Designing an antibody against a YbaY family lipoprotein

The target is a YbaY family lipoprotein from Bradyrhizobium, possibly just one domain of it. Its site spans strands and loops, mixing arginines with hydrophobic side chains. The structures and binding effects here are all computed predictions, and they may be mistaken.

Target sequence: MEITGTLRVTDRGEVGALRGIVRLEDVTLADARSRVIATGPIVLQQGEDEGRFSISIPDDIERRAQYILSARLEGEHLQTGRACVFGTVVAYPWQPHDPPQDHLIVARRWTRQSN

Starting antibody Fv: VH: QVQLQQSGAELVKPGASVKLSCKASGYTLTDAIMYWVKQRPGQGLEWIGEIFFEFADTNFNEKFKSKATLTVDKSSSTAYMQLSSLTSEDSAVYYCTRLHPKMYWGQGTLVTVSA VL: DIQMTQSPASLSVSVGETVTITCRASENIINLVAWYQQKQGKSPQLLVYASSRLKDGVPSRFSGSGSGTQYSLKINSLQSEDFGSYYCQHMFTLPYTFGGGTKLEIK

Here is the predicted structure of the unmutated complex.
């Protein structure tokens, strides 16, 4: 079973290629850490604001749980070479009944301009 | 249940400052993001700014950049907003909202600025 | 900043009618729209996210739609508990601005 979609990055700035992962997380327990169910790689080349992702999920996924899609990516500032971290900033809830395709998630820079 | 518990109502004089708190129940999330919203009586909603718990980085609506200061205490899972140089225009209910992993709203804190 | 122009500002309707509230964004926001209901004296509550996805527990008579710059919240077969104020918000680029709101009154 596959979840597919697009990760878009806003506020890219002068950062090179971005590499990271997209996660499906179980967030049912509000007072506990989320549990990562599955991941998929994501790469945005320099100058690309979008990348495609695919996540393989278990066929026996718990249907009563609450899930989100999330992402974390890293790249380097073109001028300084310092690490920059990007990630999703709002919840992207996912349900087992959702269409498997055409999910859109948006990531923004988490780190202020690292020096 | 996750709850955002906001500090109690404030009655303050013009020119003073006030510091509002928003405590999240449960554990501290490294990727948690808290944002704040202003609502004047009988008016709509205005987005003030946000803070990332992991990095303590902030982003603001330009309108509020010189009015509000955001901080976090990760050990207590508490976000703070300080409003400075208060005027009658700052009289409002202020909400905190956690976006990630799931969205929750605090109950609001009423701030009244009166001579 | 991206402006969200919400209409109508207020609406008076009878139970059982269908209501449509619209938001126009000043630029493409790629379906990153949330809709909220606010009852008097309460915090806003999320109804719809990502333009058309219903939050768990929200009645199916609520639906969201739209793309690009035009978005709508529709309430079919309005119930008495649906009165209150409604807001859209975009979640694309900072700042995350809200529409001006719609006060829904029951005749």
């Amino acid at each position: 079973m596959e979840i597919t979609g697009t990760l878009r990055v806003t506020d890219r700035g002068e950062v090179g290629a971005l590499r990271g992962i997209v996660r499906l997380e179980d967030v049912t327990l509000a007072d506990a850490r989320s549990r990562v169910i599955a991941t998929g790689p994501i790469v945005l080349q320099q100058g690309e604001d979008e990348g495609r992702f695919s996540i393989s999920i278990p066929d026996d996924i718990e249907r009563r749980a609450q899930y989100i899609l999330s992402a974390r990516l890293e790249g380097e500032h073109l001028q300084t070479g310092r690490a920059c971290v990007f990630g999703t900033v709002v919840a992207y809830p996912w349900q087992p009944h959702d269409p498997p395709q055409d999910h859109l998630i948006v990531a923004r820079r988490w780190t202020r301009q690292s020096n | 249940q996750v709850q955002l518990q906001q500090s109690g109502a404030e009655l303050v004089k013009p020119g003073a400052s006030v510091k509002l708190s928003c405590k999240a129940s449960g554990y501290t999330l490294t990727d948690a993001i808290m944002y704040w919203v202003k609502q004047r009586p009988g008016q709509g909603l205005e987005w003030i700014g946000e803070i990332f718990f992991e990095f303590a980085d902030t982003n603001f609506n330009e309108k509020f950049k010189s009015k509000a200061t955001l901080t976090v205490d990760k050990s207590s899972s508490t976000a703070y907003m300080q409003l400075s140089s208060l005027t009658s225009e700052d009289s409002a209910v202020y909400y905190c909202t956690r976006l990630h992993p799931k969205m929750y709203w605090g109950q609001g804190t009423l701030v009244t600025v009166s001579a | 900043d991206i402006q969200m122009t919400q209409s109508p500002a207020s609406l008076s309707v009878s139970v059982g009618e269908t209501v449509t509230i619209t938001c126009r964004a000043s630029e493409n926001i790629i379906n990153l729209v949330a809709w909220y209901q606010q009852k008097q004296g309460k915090s806003p509550q999320l109804l719809v996210y990502a333009s058309s996805r219903l939050k768990d527990g929200v009645p199916s008579r609520f639906s969201g739609s739209g793309s690009g710059t035009q978005y709508s919240l529709k309430i079919n077969s309005l119930q008495s508990e649906d009165f209150g104020s409604y807001y859209c918000q975009h979640m694309f680029t900072l700042p995350y601005t809200f529409g001006g709101g719609t006060k829904l009154e029951i005749k």

Antibody residues carry H: for the heavy chain or L: for the light chain, and are numbered sequentially along each. Unprefixed residues belong to the target. Each candidate is built on and compared with the reference, the best design so far.

We begin by changing L:Phe92, which rests on Thr10 from CDR-L3, to Tyr. Is predicted binding preserved, improved or reduced?

Result: Improved, and this becomes the reference. L:Tyr92 keeps Thr10, adds Val106 and hydrogen-bonds to Arg8. The hydroxyl probably supplies a polar partner without sacrificing the ring's packing.

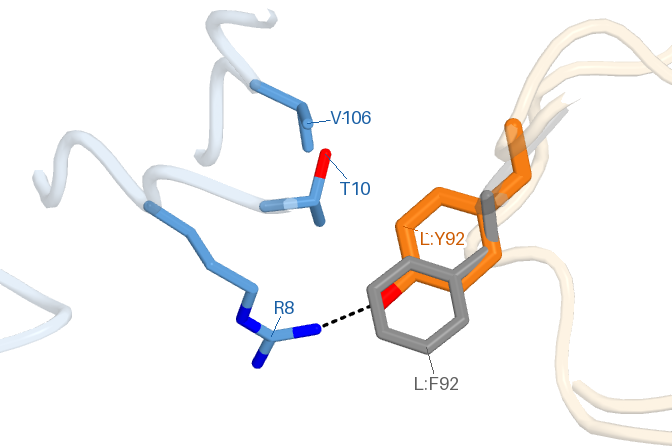
L:Phe92 to Tyr beside Arg8, Thr10 and Val106, with the old side chain gray, the new one orange and target residues blue. Only one of the repeated predictions is pictured each time, with dashes for its possible hydrogen bonds; some don't hold up in repeat predictions, and the text doesn't count them.

This candidate changes H:Ile33 to Tyr, H:Tyr104 to Phe and L:Asp56 to Glu. The originals touch Val89, touch Ala30 and hydrogen-bond to Gln66, respectively. Which way does predicted affinity shift?

Result: Downward. H:Tyr33 keeps Val89 and bonds to the Arg109 backbone, and H:Phe104 keeps Ala30, but L:Glu56 only grazes Gln66. That lost hydrogen bond may contribute, though the changes cannot be separated.

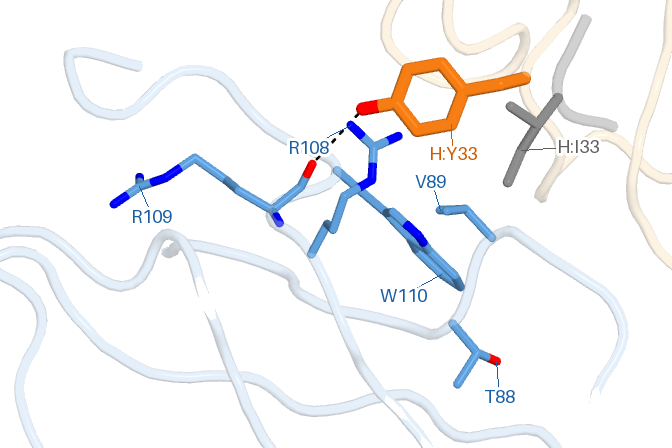
H:Ile33 to Tyr near Val89, Arg109 and Trp110.

In CDR-H3, H:Leu99 lies against Val89 and Val90, while in CDR-L1, L:Leu32 lies against the target's Tyr92. Does changing H:Leu99 to Asp and L:Leu32 to Asn reduce predicted binding?

Result: Yes, sharply. L:Asn32 hydrogen-bonds to the target's Tyr92, but H:Asp99 hardly reaches Val89, and the bonds to Gln66 from L:Asp56 and to Arg8 from L:Tyr92 disappear. A charge facing hydrophobic valines is a plausible culprit.

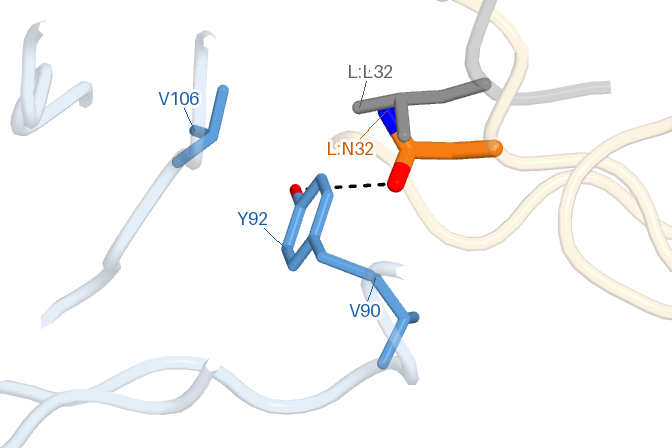
L:Leu32 to Asn near the target's Val90, Tyr92 and Val106.

Now take H:Leu99 to Phe alone, facing the same Val89 and Val90. Is this candidate expected to retain less affinity than the reference?

Result: Yes, it retains less. The ring touches Val90 but loses Val89. Hydrophobicity alone seems insufficient here, and leucine's branched shape probably fits better.

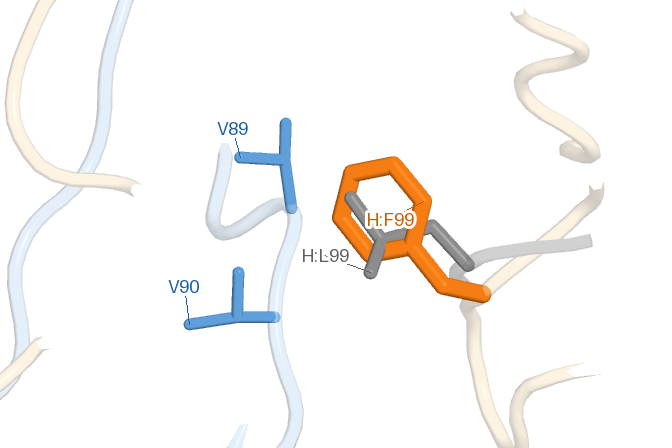
H:Leu99 to Phe beside Val89 and Val90.

L:Ile30 sits on Leu104, and L:Tyr92 engages Arg8, Thr10 and Val106. Would changing L:Ile30 to Thr and L:Tyr92 to Phe make a stronger or weaker predicted binder?

Result: Much weaker, it seems. L:Thr30 leaves Leu104 and only brushes Arg8, while L:Phe92 keeps just Thr10. Undoing the earlier gain probably explains part of the drop, and lost hydrophobic cover on Leu104 may add to it.

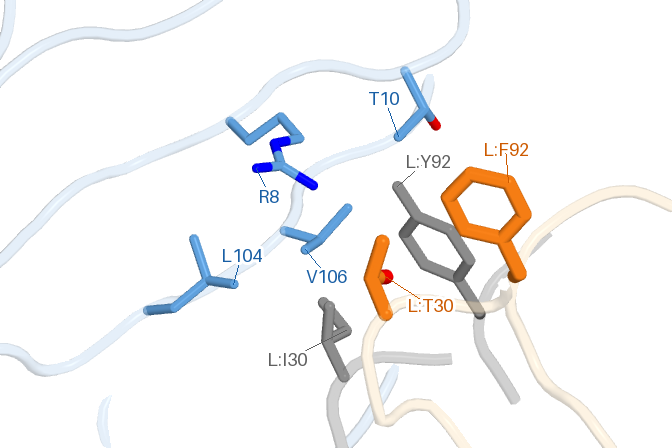
L:Tyr92 to Phe and L:Ile30 to Thr among Arg8, Thr10, Leu104 and Val106.

In CDR-H2, H:Phe55 nestles against Val85, Trp110 and Thr111. Is modelled binding preserved, improved or reduced by H:Phe55 to Trp?

Result: Reduced. Only the Trp110 contact survives, and nearby H:Phe52 and H:Asp57 lose Val89 and Thr111, respectively. The larger ring probably cannot settle where phenylalanine does.

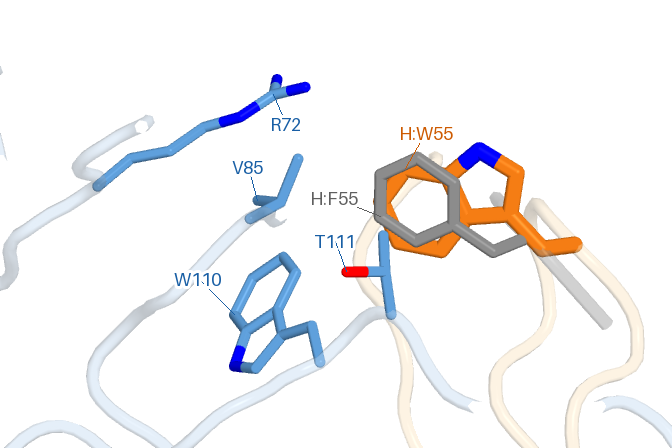
H:Phe55 to Trp near Val85, Trp110 and Thr111.

H:Pro101 in CDR-H3 touches Val27. In which direction does H:Pro101 to Val move predicted affinity?

Result: Neither; it is likely about unchanged, so the reference stays. Valine keeps Val27 and adds Ile68 and Ala91. Why this brings no gain is unclear, though losing proline's rigidity could offset the packing.

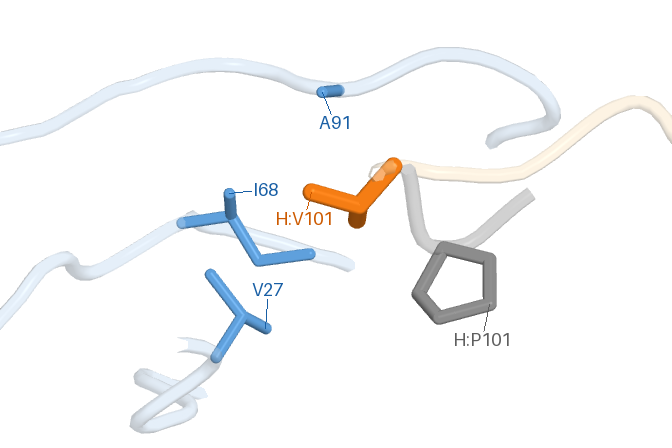
H:Pro101 to Val beside Val27, Ile68 and Ala91.

Consider H:Thr28 to Gln, H:Glu54 to Tyr and H:Phe55 to Trp together. H:Thr28 grazes Arg33, H:Glu54 forms a salt bridge with Arg72, and H:Phe55 touches Val85, Trp110 and Thr111. Does predicted binding fall?

Result: Yes. H:Gln28 hydrogen-bonds to Arg33, but H:Tyr54 finds no lasting partner and H:Trp55 misses Val85. The tryptophan is unfavorable alone, so the cost of the broken salt bridge is uncertain.

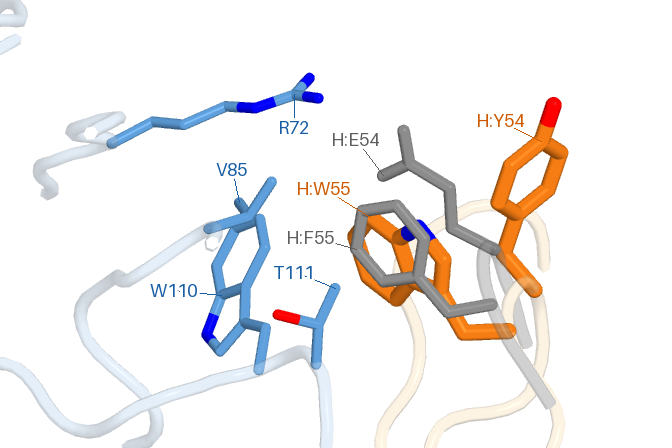
H:Phe55 to Trp and H:Glu54 to Tyr near Arg72, Val85, Trp110 and Thr111.

H:Leu99 covers Val89 and Val90, and the framework residue L:Tyr49 leans on Pro93. With H:Leu99 to Pro and L:Tyr49 to Phe, is less affinity expected than for the reference?

Result: Yes, less. L:Phe49 keeps Pro93 and adds Ala91, but H:Pro99 loses Val90 and scarcely meets Val89. As with the other replacements for this leucine, poorer coverage of the valines is a likely cause.

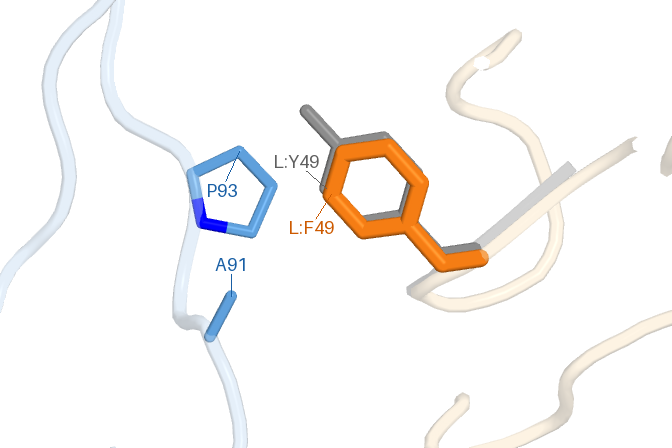
L:Tyr49 to Phe beside Ala91 and Pro93.

In CDR-H1, H:Asp31 has no stable contact in the reference, and H:Ile33 touches Val89. Would H:Asp31 to Glu with H:Ile33 to Phe be stronger or weaker in the predictions?

Result: Stronger, it seems, and both changes enter the reference. H:Glu31 forms salt bridges with Arg23 and Arg72 and touches Trp110, while H:Phe33 spans Val89 and Trp110. Glutamate's longer reach and the ring's broader surface may both help, but neither is tested alone.

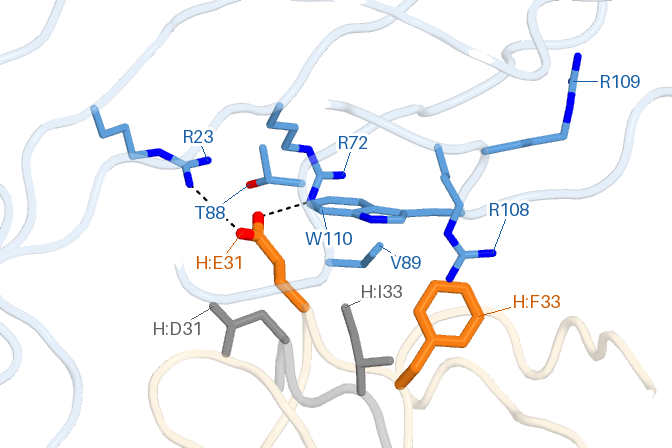
H:Ile33 to Phe and H:Asp31 to Glu among Arg23, Arg72, Val89 and Trp110.

In CDR-L3, L:Met91 touches Val90, L:Tyr92 engages Arg8, Thr10 and Val106, and L:Tyr96 hydrogen-bonds to Arg108. Is predicted binding preserved, improved or reduced by L:Met91 to Ala, L:Tyr92 to Arg and L:Tyr96 to Arg?

Result: Greatly reduced. No reliable bound arrangement emerges, so the new contacts are unknown. Positive charges beside Arg8 and Arg108 would plausibly be repelled, and alanine offers Val90 little surface.

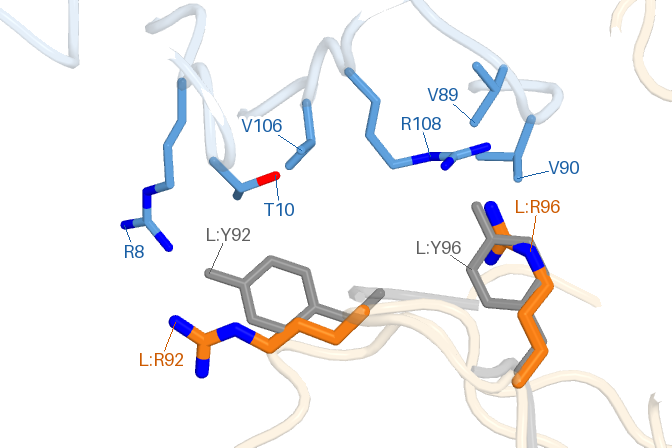
L:Tyr92 to Arg and L:Tyr96 to Arg, overlaid on the earlier design's pose, near Arg8, Thr10, Val106 and Arg108.

Here the changes are H:Gly26 to Ala, H:Pro101 to Ile and L:Tyr96 to Phe. The originals skim Asp31, touch Val27 and hydrogen-bond to Arg108, respectively. Where does predicted affinity go?

Result: Downward. H:Ala26 makes no lasting contact, H:Ile101 touches Val27 and Ile68, and L:Phe96 only brushes Val89 and Arg108. Since the similar valine is tolerated at H:101, the missing hydroxyl at L:96 is a reasonable suspect.

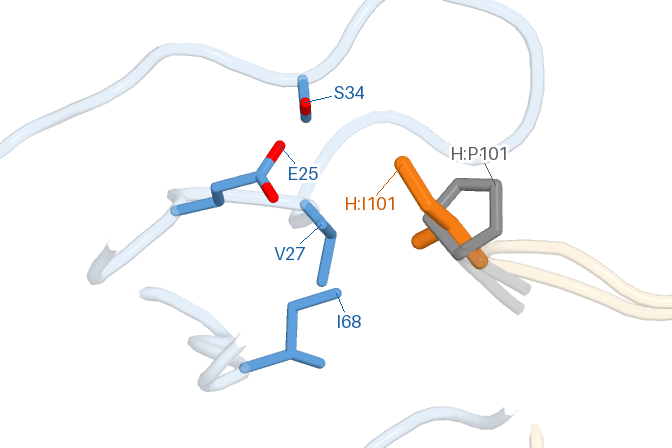
H:Pro101 to Ile near Glu25, Val27 and Ile68.

H:Pro101 meets Val27, and L:Leu32 meets the target's Tyr92. Does H:Pro101 to His with L:Leu32 to Asn reduce modelled binding?

Result: Yes. L:Asn32 keeps its partner and adds a hydrogen bond to it, but H:His101 trades Val27 for Ile68. H:Phe55 also loses Trp110, and H:Thr58 its bond to Arg112. The polar ring may suit this hydrophobic patch poorly.

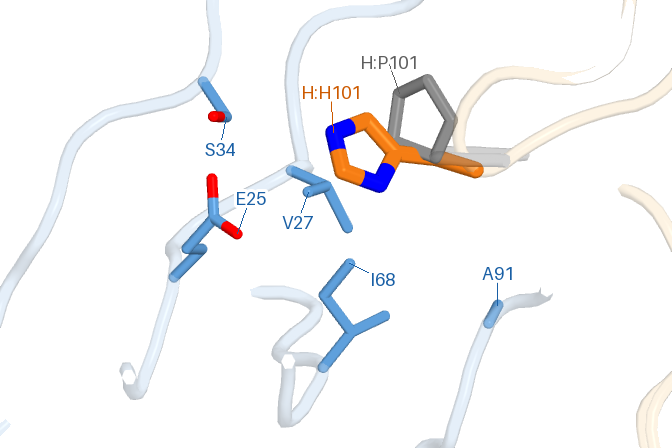
H:Pro101 to His near Val27, Ile68 and Ala91.

This candidate combines L:Leu32 to Asn, L:Val33 to Leu and L:Arg53 to His. L:Leu32 touches the target's Tyr92, L:Val33 has no steady partner, and L:Arg53 in CDR-L2 touches Pro93 and forms a salt bridge with Asp98. Is it predicted to retain less affinity than the reference?

Result: Yes, it retains less. L:Asn32 again bonds to the target's Tyr92, L:Leu33 stays off the target, and L:His53 keeps only Pro93. The lost salt bridge could matter, as could extra bulk within the antibody at L:33.

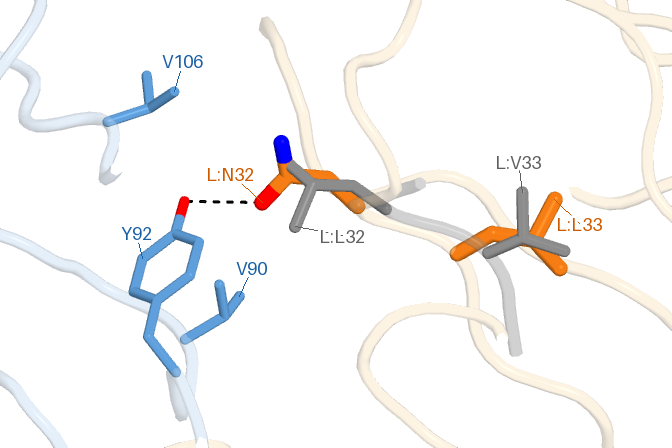
L:Leu32 to Asn and L:Val33 to Leu near the target's Val90, Tyr92 and Val106.

Return to L:Ile30, which rests on Leu104. Would L:Ile30 to Gln alone give a stronger or weaker predicted binder?

Result: Far weaker, it seems. Glutamine leaves Leu104 and hydrogen-bonds to Arg8, while L:Tyr92 loses its own bond to that arginine. The design apparently gives up hydrophobic packing merely to exchange one hydrogen bond for another.

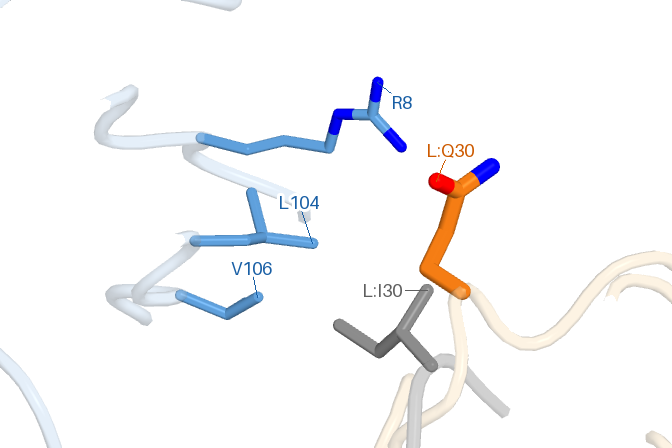
L:Ile30 to Gln beside Arg8, Leu104 and Val106.

Now combine L:Ile30 to Tyr, L:Leu32 to Asn and L:Arg53 to His. The originals contact Leu104, the target's Tyr92, and Pro93 plus Asp98, respectively. Is predicted binding preserved, improved or reduced?

Result: Improved, and all three changes enter the reference. L:Tyr30 lies against both Leu104 and Arg8, L:Asn32 hydrogen-bonds to the target's Tyr92, and L:His53 keeps Pro93. The Asp98 salt bridge thus appears dispensable. Unlike threonine or glutamine, the ring reaches Arg8 while still covering Leu104. It may drive the gain, but the earlier candidate with L:Asn32 and L:His53 also carried L:Leu33, so the comparison is imperfect.

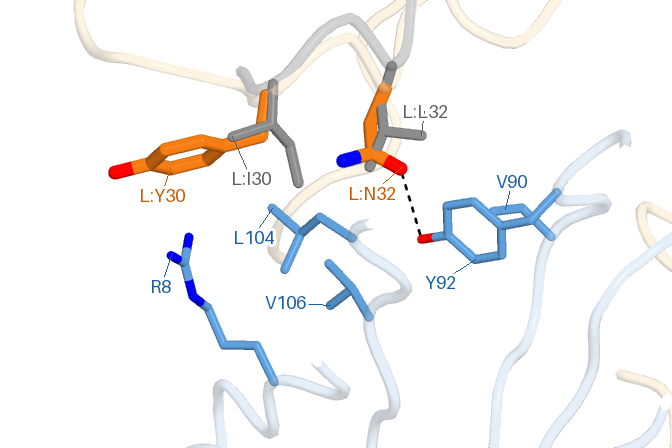
L:Ile30 to Tyr and L:Leu32 to Asn among the target's Arg8, Tyr92 and Leu104.

H:Asp57 touches Thr111 and Arg112 and hydrogen-bonds to the latter's backbone, while L:Met91 touches Val90. Which way do H:Asp57 to Phe and L:Met91 to Arg shift predicted affinity?

Result: Downward. H:Phe57 spreads from Arg109 through Arg112, and L:Arg91 keeps Val90, but the bonds to Arg112 from H:57 and H:Thr58 vanish. Broader packing may not repay that loss, and a new positive charge beside Val90 may also cost something.

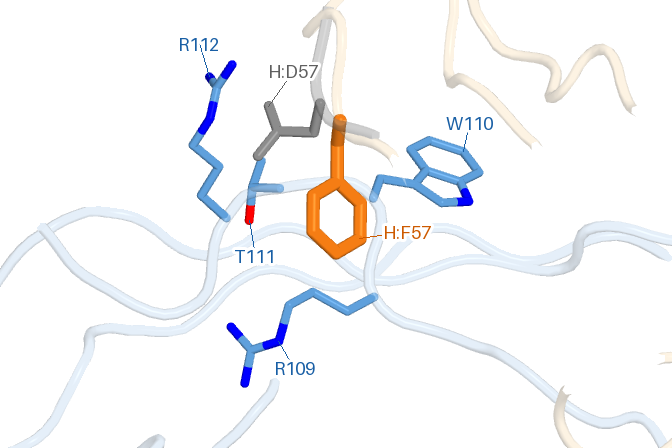
H:Asp57 to Phe along Arg109, Trp110, Thr111 and Arg112.

H:Glu31 pairs with Arg23 and Arg72 and touches Trp110, while L:Tyr92 engages Arg8, Thr10 and Val106. Does H:Glu31 to Val with L:Tyr92 to Trp reduce predicted binding?

Result: Yes, severely, and the complex cannot be modelled with confidence. Valine cannot form salt bridges, and tryptophan is bulkier than tyrosine and lacks its hydroxyl. Either could be responsible.

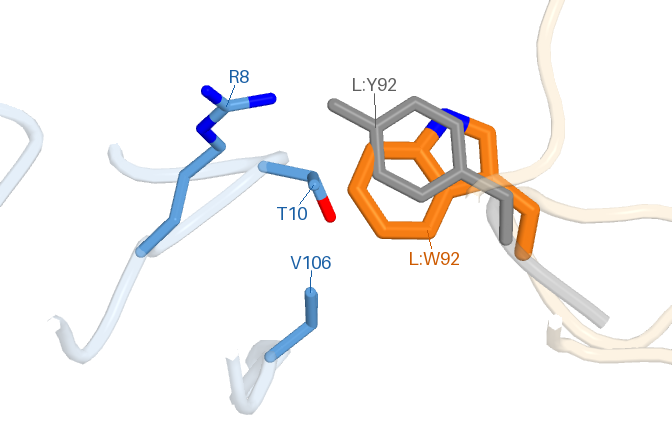
L:Tyr92 to Trp near Arg8, Thr10 and Val106.

The best design overall carries H:Asp31 to Glu, H:Ile33 to Phe, L:Ile30 to Tyr, L:Leu32 to Asn, L:Arg53 to His and L:Phe92 to Tyr. It is predicted to bind far better than the starting antibody, with a confidently modelled interface.

Final design: VH: QVQLQQSGAELVKPGASVKLSCKASGYTLTEAFMYWVKQRPGQGLEWIGEIFFEFADTNFNEKFKSKATLTVDKSSSTAYMQLSSLTSEDSAVYYCTRLHPKMYWGQGTLVTVSA VL: DIQMTQSPASLSVSVGETVTITCRASENIYNNVAWYQQKQGKSPQLLVYASSHLKDGVPSRFSGSGSGTQYSLKINSLQSEDFGSYYCQHMYTLPYTFGGGTKLEIK

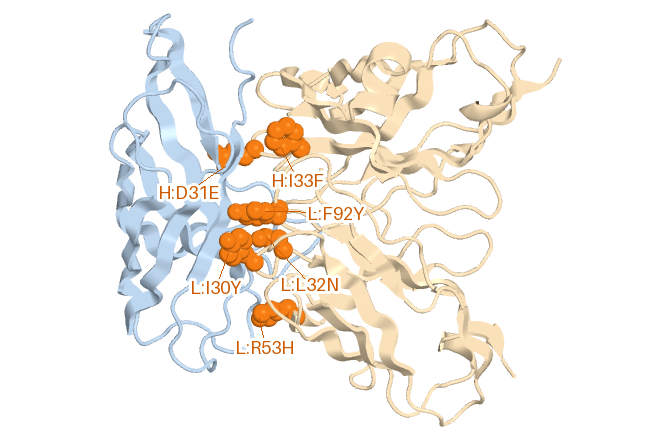
The whole final complex, with the target pale blue, the antibody pale orange and side chains that differ from the start as orange spheres.

What does this target want from a binder? The predictions favor acids and tyrosine hydroxyls facing its arginines: H:Glu31 at Arg23 and Arg72, H:Glu54 at Arg72, H:Glu50 and L:Tyr96 at Arg108, H:Asp57 at the Arg112 backbone, and L:Tyr92 at Arg8. They also favor well-fitted packing, with leucine at H:99 against Val90, phenylalanine at H:33 and H:55 around Trp110, and tyrosine at L:30 across Leu104 and Arg8. H:101 tolerates either proline or valine.

The clearest changes to avoid, each predicted to weaken binding on its own, are glutamine at L:30 and larger rings at H:55 or H:99. Combined changes also argue against charges beside the valines, added arginines in CDR-L3 and removing the arginines' polar partners. Extra contacts seem most useful when they leave the existing packing and hydrogen bonds in place.